Side-chain swaps in an antibody against a rhodanese domain protein

The target was a rhodanese domain-containing protein from Cloacibacillus sp. An23, possibly a single domain of it. The site combined helical and strand surfaces with charged loops.

Target sequence: MFAASCACAAAPERRGAALTPEAALEYMKSAENILIVDVASKANYERKHFDGAVNIPIEDLSGAEEDELYKKLPAGRPVLMHCRLGMIVPGACERLAALRPDITELSYIDGAPLFDEYNEWLAERGK

Starting antibody Fv: VH: QVQLVQSGAEVKKPGASVKVSCKASGYTFTKFIIHWVRQAPGQGLEWMGEINPDNGKTNYNEKFKSRVTMTRDTSTSTVYMELSSLRSEDTAVYYCARSLGVLRTFLWGQGTTVTVSS VL: DIQMTQSPSSLSASVGDRVTITCRASQGVYSLLAWYQQKPGKAPKLLIYSASRLQTGVPSRFSGSGSGTDFTFTISSLQPEDIATYYCQQGFSNPLTFGQGTKLEIK

Here is the predicted structure of the unmutated complex.
């Protein structure tokens, strides 16, 4: 059971929660063990992405291919999903939630990800 | 600057325990997971486990789970790794390392040599 | 567990040579792959993160590429101070695992 800690930045309130881009940035800075799943096209991912994100480009995949990649995500890591504008990721999050009940901490970015802000923070060693 | 400073070299007999310390500085101690990795002489690197310094939660490599304990002391910004029931095969340099966020890549301490011999 | 296999296990090259080391994961790790340099008696030093990103302060002759299961580390023009053992490491799944290492020597 994951409970919000008074010493940590806010974790998502519930499984499948939508986060604003700014809330997601603060979560990413404080929850370092999360897995970031970028569901945008391969072309968009290659153009710009969070350093450390994994790309599951759902618009380029069949449903079966998408499901196989979700099944291969590691156990024991919370998942934060995003696309470019927050439009396709709510459905992807719902699909992952159904396939992987063992991923108990799961959220998505409802909006445009703050790529530069996070990647700059990482490059400065999390200062 | 980020620093991880480890306790000094140890010589132990088989069956004993060793406890290695790792003092962190230059960053907010509770924001980053600390990992332990060992390297036997002439060998590669072997991940032993991790501790979240904020809440003390650990994840151990199954190979060591029955013999390893990781703890932390937030008041001194220090993590500890204790390995019990030592064998000669446990002779190694033990490193603490801070992960770099979601990348799970490491910034390393200087290492602590543990020698297990009869 | 994800096994990381490096090739070659050792190599000798001359100053100025282009050196290439490969790392293969037993299953896909996306771009969650790091490269380390370890000199004798020292802790490993992070050179490359996210498969291809150069760590701050690391000379530009070092580079990395690849994703998924196949990764390449390159030294574009070998220098005498590059004598070391090099390791890849996946950050995708616990237990975190390293390649067995590549020992690089200067002829």
């Amino acid at each position: 059971m994951f409970a919000a800690s008074c010493a940590c930045a806010a974790a998502p309130e519930r499984r499948g929660a939508a986060l604003t881009p700014e809330a997601a940035l603060e979560y990413m800075k404080s929850a370092e063990n999360i897995l970031i799943v970028d569901v945008a096209s391969k072309a968009n991912y290659e153009r710009k992405h969070f350093d450390g994100a994994v790309n599951i480009p759902i618009e380029d995949l069949s449903g079966a291919e998408e499901d196989e990649l979700y099944k291969k995500l590691p156990a024991g890591r919370p998942v934060l999903m995003h696309c470019r504008l927050g439009m396709i990721v709510p459905g992807a999050c719902e699909r992952l939630a159904a396939l992987r009940p063992d991923i108990t901490e799961l959220s998505y970015i409802d909006g445009a990800p703050l790529f530069d802000e996070y990647n700059e923070w990482l490059a400065e060693r999390g200062k | 600057q980020v620093q991880l400073v480890q306790s000094g070299a140890e010589v132990k007999k088989p069956g004993a325990s060793v406890k290695v310390s790792c003092k962190a500085s230059g960053y907010t101690f509770t924001k980053f997971i600390i990992h332990w990795v060992r390297q036997a002489p002439g060998q590669g690197l072997e991940w032993m486990g991790e501790i979240n310094p904020d809440n003390g939660k650990t994840n151990y490599n199954e190979k060591f789970k029955s013999r390893v304990t990781m703890t932390r002391d937030t008041s001194t910004s220090t993590v500890y790794m204790e390995l019990s029931s030592l064998r000669s095969e446990d002779t190694a340099v033990y490193y603490c390392a801070r992960s770099l966020g979601v990348l799970r890549t490491f910034l390393w301490g200087q290492g602590t040599t543990v020698t297990v011999s009869s | 567990d994800i096994q990381m296999t490096q090739s070659p296990s050792s190599l000798s090259a001359s100053v100025g040579d282009r050196v290439t080391i490969t790392c293969r994961a037993s299953q896909g790790v996306y771009s969650l792959l790091a490269w380390y340099q370890q000199k004798p008696g020292k802790a490993p030093k992070l050179l490359i993160y996210s498969a291809s990103r150069l760590q701050t302060g690391v000379p530009s002759r070092f580079s990395g590429s690849g994703s998924g299961t196949d990764f390449t580390f390159t030294i574009s023009s070998l220098q005498p101070e590059d004598i070391a053992t090099y390791y890849c490491q996946q950050g995708f799944s616990n237990p975190l695992t390293f390649g067995q290492g590549t020992k690089l020597e200067i002829k």

Numbering runs sequentially along each chain, without an antibody numbering scheme. Initially, the heavy chain faced target E32 and the helix bearing R125, while the light chain covered target D51 to V54 and P74 to R77. All structures and binding effects here were predicted, not measured. Each mutant was built from and compared with the best design so far, called the reference.

1. Light Y30T and R53T replaced a CDR-L1 ring resting on target V54 and a CDR-L2 arginine salt-bridged to target D51. The pair was predicted to impair binding severely and was dropped. No reliable binding pose emerged. Threonine offers neither a broad ring nor a charge, and either loss could have been responsible.

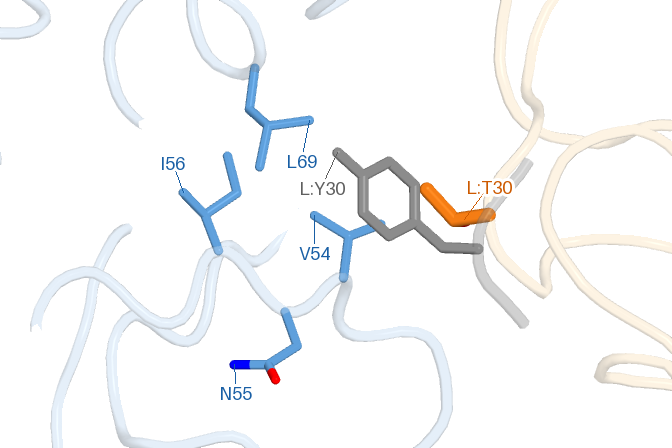
Light Y30T near target V54, N55, I56 and L69, with the old side chain gray, the new one orange and target residues blue. Only one of the repeated predictions is pictured each time, with dashes for its possible hydrogen bonds; the text counts only contacts that most of the models share.

2. Heavy L107P removed a CDR-H3 contact with target R125, while light F92L replaced a CDR-L3 ring lying against target L35, V54 and P74. The prediction was greatly reduced binding, so the reference stood. The complex could not be modelled confidently. Proline may have distorted the loop, or leucine may have covered too little nonpolar surface.

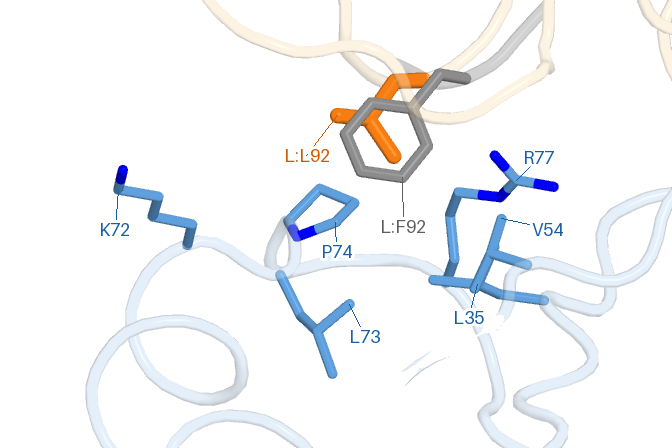
Light F92L near target L35, V54, P74 and R77.

3. Heavy G101R enlarged a CDR-H3 residue that grazed target E32 and L122, and light F92M replaced the ring against target L35, V54 and P74. The mutant's predicted affinity sank far below the reference, and it was discarded. Without a dependable pose, the arginine's fit could not be separated from the loss of the ring.

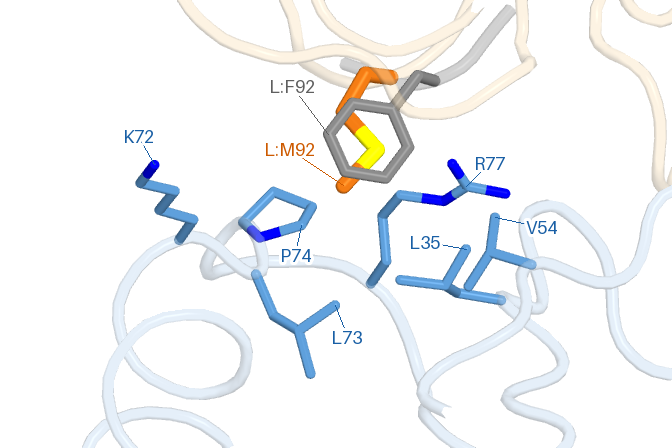
Light F92M near target L35, V54, P74 and R77.

4. Heavy G101Y put a ring beside target E32 and L122, while light Y30T removed the one on target V54. Modelled binding was badly impaired, and neither swap was kept. The pose was again uncertain. Sharing Y30T with mutant 1 made that swap a suspect, although it was never tested alone.

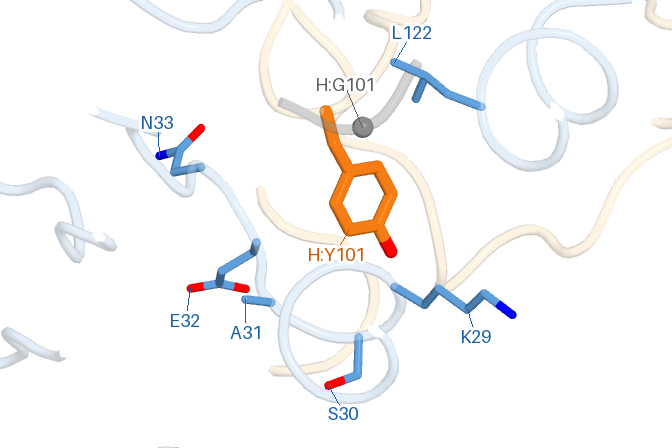
Heavy G101Y near target K29, A31, E32 and L122.

5. Heavy F32L replaced a CDR-H1 ring contacting target E32, W121 and G126, and heavy S99K replaced a hydrogen-bond partner of target E32. Predicted binding was reduced, leaving the reference unchanged. The lysine lay against target E32 and bonded to its backbone, but the leucine only brushed target E32 and R125. Heavy V102 also left target Y118, so lost packing plausibly outweighed the gains.

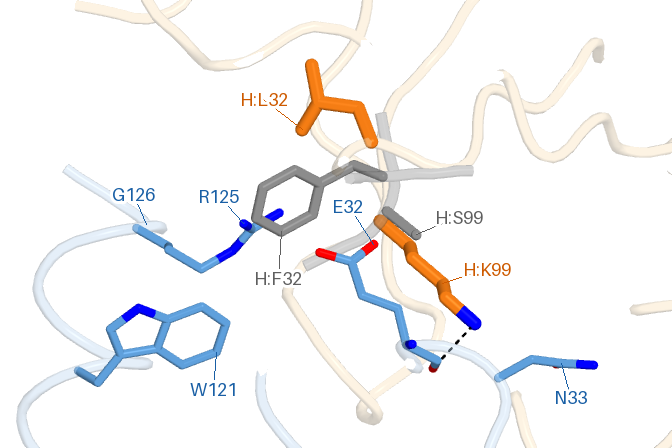
Heavy F32L and S99K near target E32, W121, R125 and G126.

6. Light Y30F removed a hydroxyl from the ring on target V54, and light L32A shortened a side chain resting on target G52. Computed affinity fell below the reference, and the mutant was set aside. The phenylalanine kept target V54 and added I56, whereas the alanine made no lasting contact. This suggested that the shortening was the costlier change, though packing also shifted elsewhere.

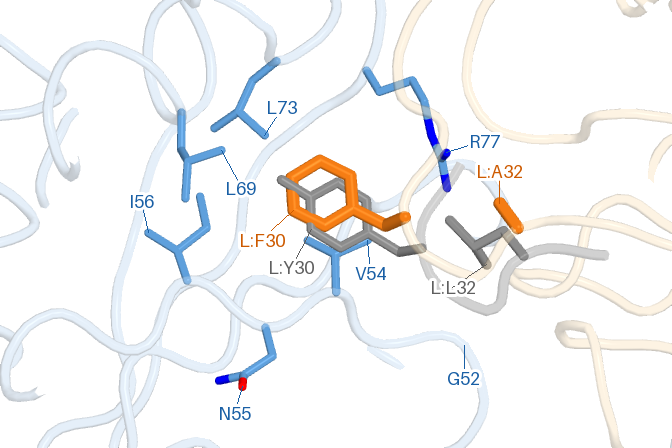
Light Y30F and L32A near target G52, V54 and I56.

7. Heavy F32Y added a hydroxyl to the ring on target E32, W121 and G126, while light L32I reshaped the contact with target G52. The pair left predicted binding about the same and was not adopted. The isoleucine held target G52, but the tyrosine retained only target E32. New hydrogen bonds from heavy L100 and T105 to target R125 may have compensated.

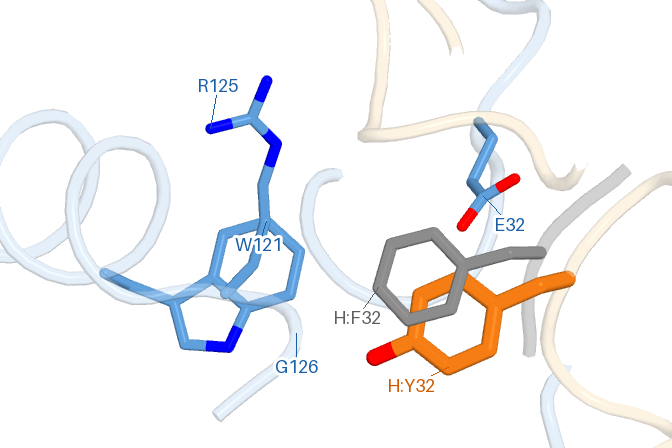
Heavy F32Y near target E32, W121, R125 and G126.

8. Heavy G101K lengthened the residue skimming target E32 and L122, and heavy F106N replaced a CDR-H3 ring with no steady target contact. The prediction was enhanced binding, and this mutant became the reference. The pose shifted, moving heavy F32 onto target R125. The lysine lay along target E32, W121 and L122 and hydrogen-bonded to the backbone of target M28 and A31, while the asparagine only grazed target G126. A slender chain ending in an amine seemed to suit this mix of nonpolar surface and carbonyl oxygens, despite the nearby positive charge of target R125, but neither swap was isolated.

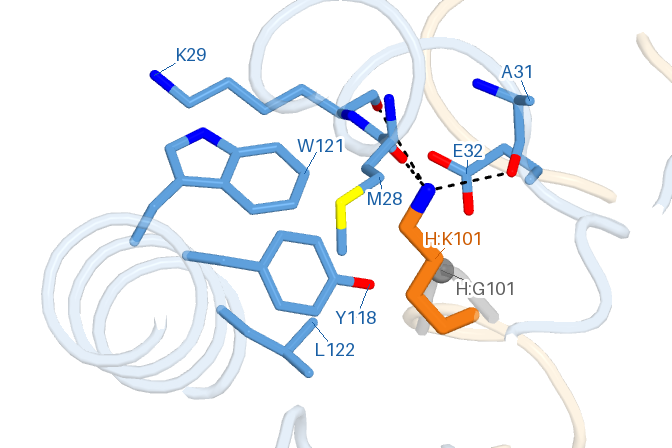
Heavy G101K near target M28, A31, E32, W121 and L122.

9. Heavy F32Y altered the ring now on target R125, while heavy L103P and light V29I changed residues without persistent target contacts. Predicted affinity dropped below the reference, so none was retained. The tyrosine formed hydrogen bonds with target E32 and R125, but heavy K101 lost target W121 and heavy V102 lost target N33. The proline may have bent CDR-H3 unfavorably.

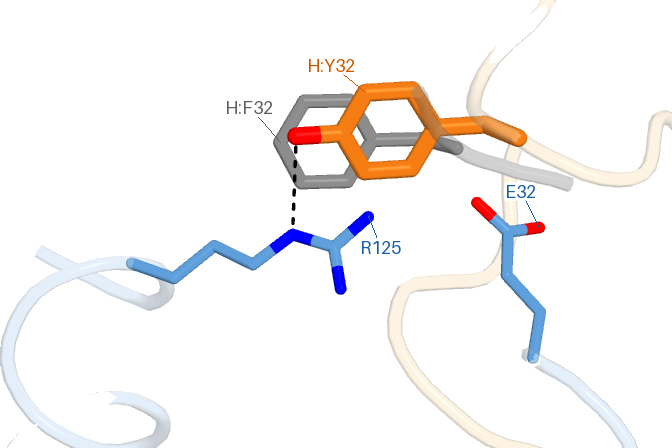
Heavy F32Y near target E32 and R125.

10. Light Y30R and F92D put charges in place of rings, the first covering target V54 and I56, the second target L35 and K72 to P74. The pair was predicted to impair binding heavily and was rejected. No trustworthy pose was found. Charged groups probably suited these largely nonpolar patches poorly, even with target K72 and R77 nearby.

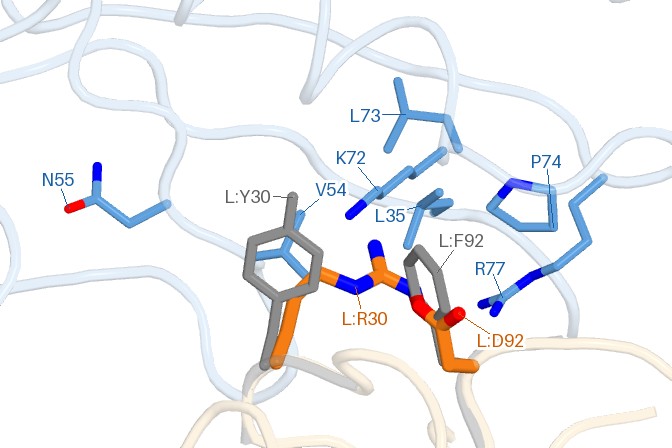
Light F92D and Y30R, laid onto the reference's pose, near target L35, V54, K72, P74 and R77.

11. Heavy F32Y, at the contact with target R125, was combined with light Q55H and S93D, at residues that brushed target G126 and P74, respectively. Computed binding was enhanced, making this the new reference. The aspartate settled against target P74, while the other contacts changed little. Its charge may have complemented that basic target loop, but the contacts did not clearly explain the gain.

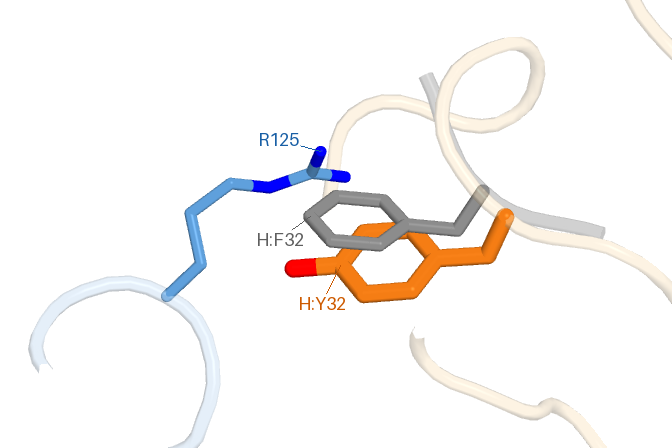
Heavy F32Y beside target R125.

12. Heavy K101N shortened the lysine, which now salt-bridged target E32 as well as bonding to the target backbone. Heavy R104I replaced a CDR-H3 arginine that skimmed target L122 and G126. Modelled affinity fell far below the reference, and the mutant was discarded. The isoleucine packed against target L122, but the asparagine made only glancing contacts. Losing the lysine's reach and charge was the likelier cause.

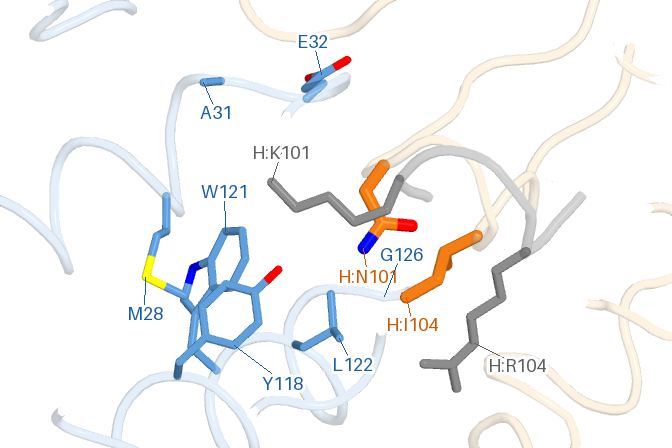
Heavy K101N and R104I near target M28, A31, E32, L122 and G126.

13. Heavy Y32N removed the ring on target R125, and light F92L removed the one spanning target K72 to P74. Together they were predicted to weaken binding greatly, so the reference stayed. The asparagine scarcely reached target R125. The leucine kept target P74 and a backbone hydrogen bond to target R77, but lost target K72 and L73. Both positions appeared to benefit from a broad aromatic face.

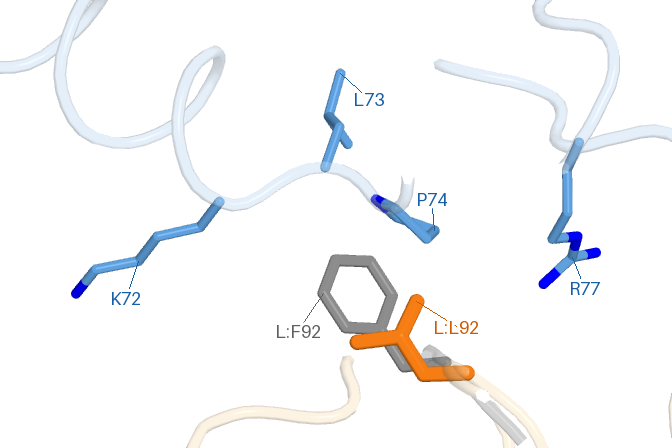
Light F92L near target K72, L73, P74 and R77.

14. Light S31I in CDR-L1 and N94F in CDR-L3 replaced polar residues that had no regular target contact. The prediction was stronger binding, and both swaps entered the reference. The isoleucine covered target G52, the phenylalanine lay against target G76 and R77, and heavy Y32 gained a hydrogen bond to target R125. Glycines leave the backbone exposed, which probably gave the larger nonpolar side chains room to pack.

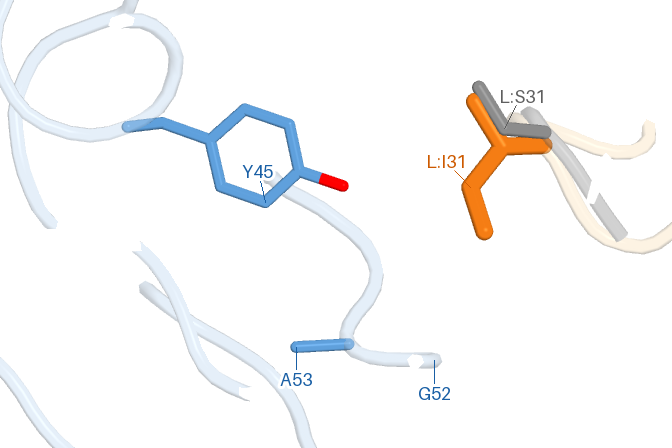
Light S31I near target Y45, G52 and A53.

15. Heavy K31N changed a CDR-H1 residue whose backbone bonded to target R125, and heavy R104I again replaced the arginine grazing target L122 and G126. Predicted affinity rose above the reference, and both swaps were kept. The asparagine rested on target R125, while the isoleucine packed against target L122 and G126. Better packing and less positive charge near target R125 may both have helped. This outcome also pointed to K101N as the main liability in mutant 12.

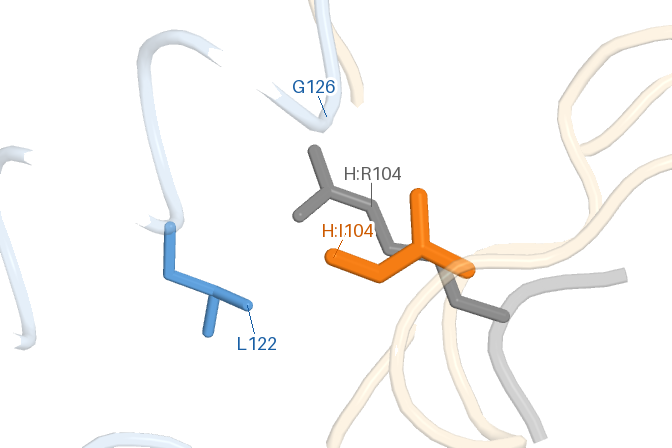
Heavy R104I near target L122 and G126.

Mutant 15 was the best overall, with a confidently modelled interface and far better predicted binding than the start. It carried heavy K31N, F32Y, G101K, R104I and F106N, and light S31I, Q55H, S93D and N94F.

Final design: VH: QVQLVQSGAEVKKPGASVKVSCKASGYTFTNYIIHWVRQAPGQGLEWMGEINPDNGKTNYNEKFKSRVTMTRDTSTSTVYMELSSLRSEDTAVYYCARSLKVLITNLWGQGTTVTVSS VL: DIQMTQSPSSLSASVGDRVTITCRASQGVYILLAWYQQKPGKAPKLLIYSASRLHTGVPSRFSGSGSGTDFTFTISSLQPEDIATYYCQQGFDFPLTFGQGTKLEIK

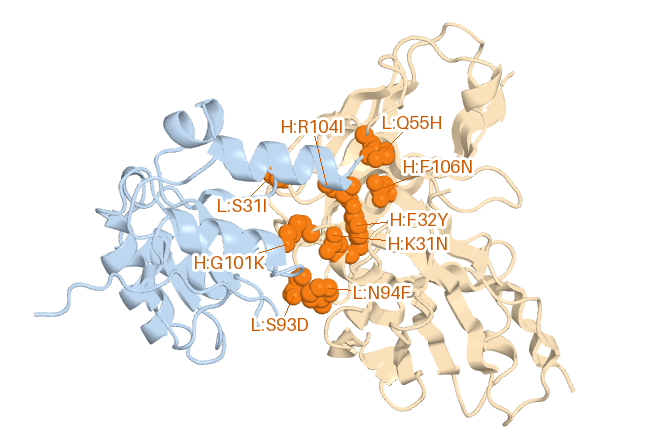
The final complex, with the target pale blue, the antibody pale orange and side chains that differ from the start as orange spheres.

On the heavy chain, the predictions favored lysine at 101, reaching target E32 and the backbone from M28 to A31. They also favored an aromatic ring at 32 against target R125, and a nonpolar side chain at 104 against target L122. Heavy N106 and light H55 completed this side with hydrogen bonds to the backbone of the target's C-terminal end.

On the light chain, they favored rings at 30, 92 and 94, over target V54 and I56, L73 and P74, and R77, respectively. Bulky aliphatic residues at 31 and 32 covered target G52, and R53 paired with target D51. Because swaps always came in groups, these preferences remain inferences. The predictions argued against shortening heavy K101 or light L32, introducing proline into CDR-H3, and trading the interface rings for smaller or charged side chains.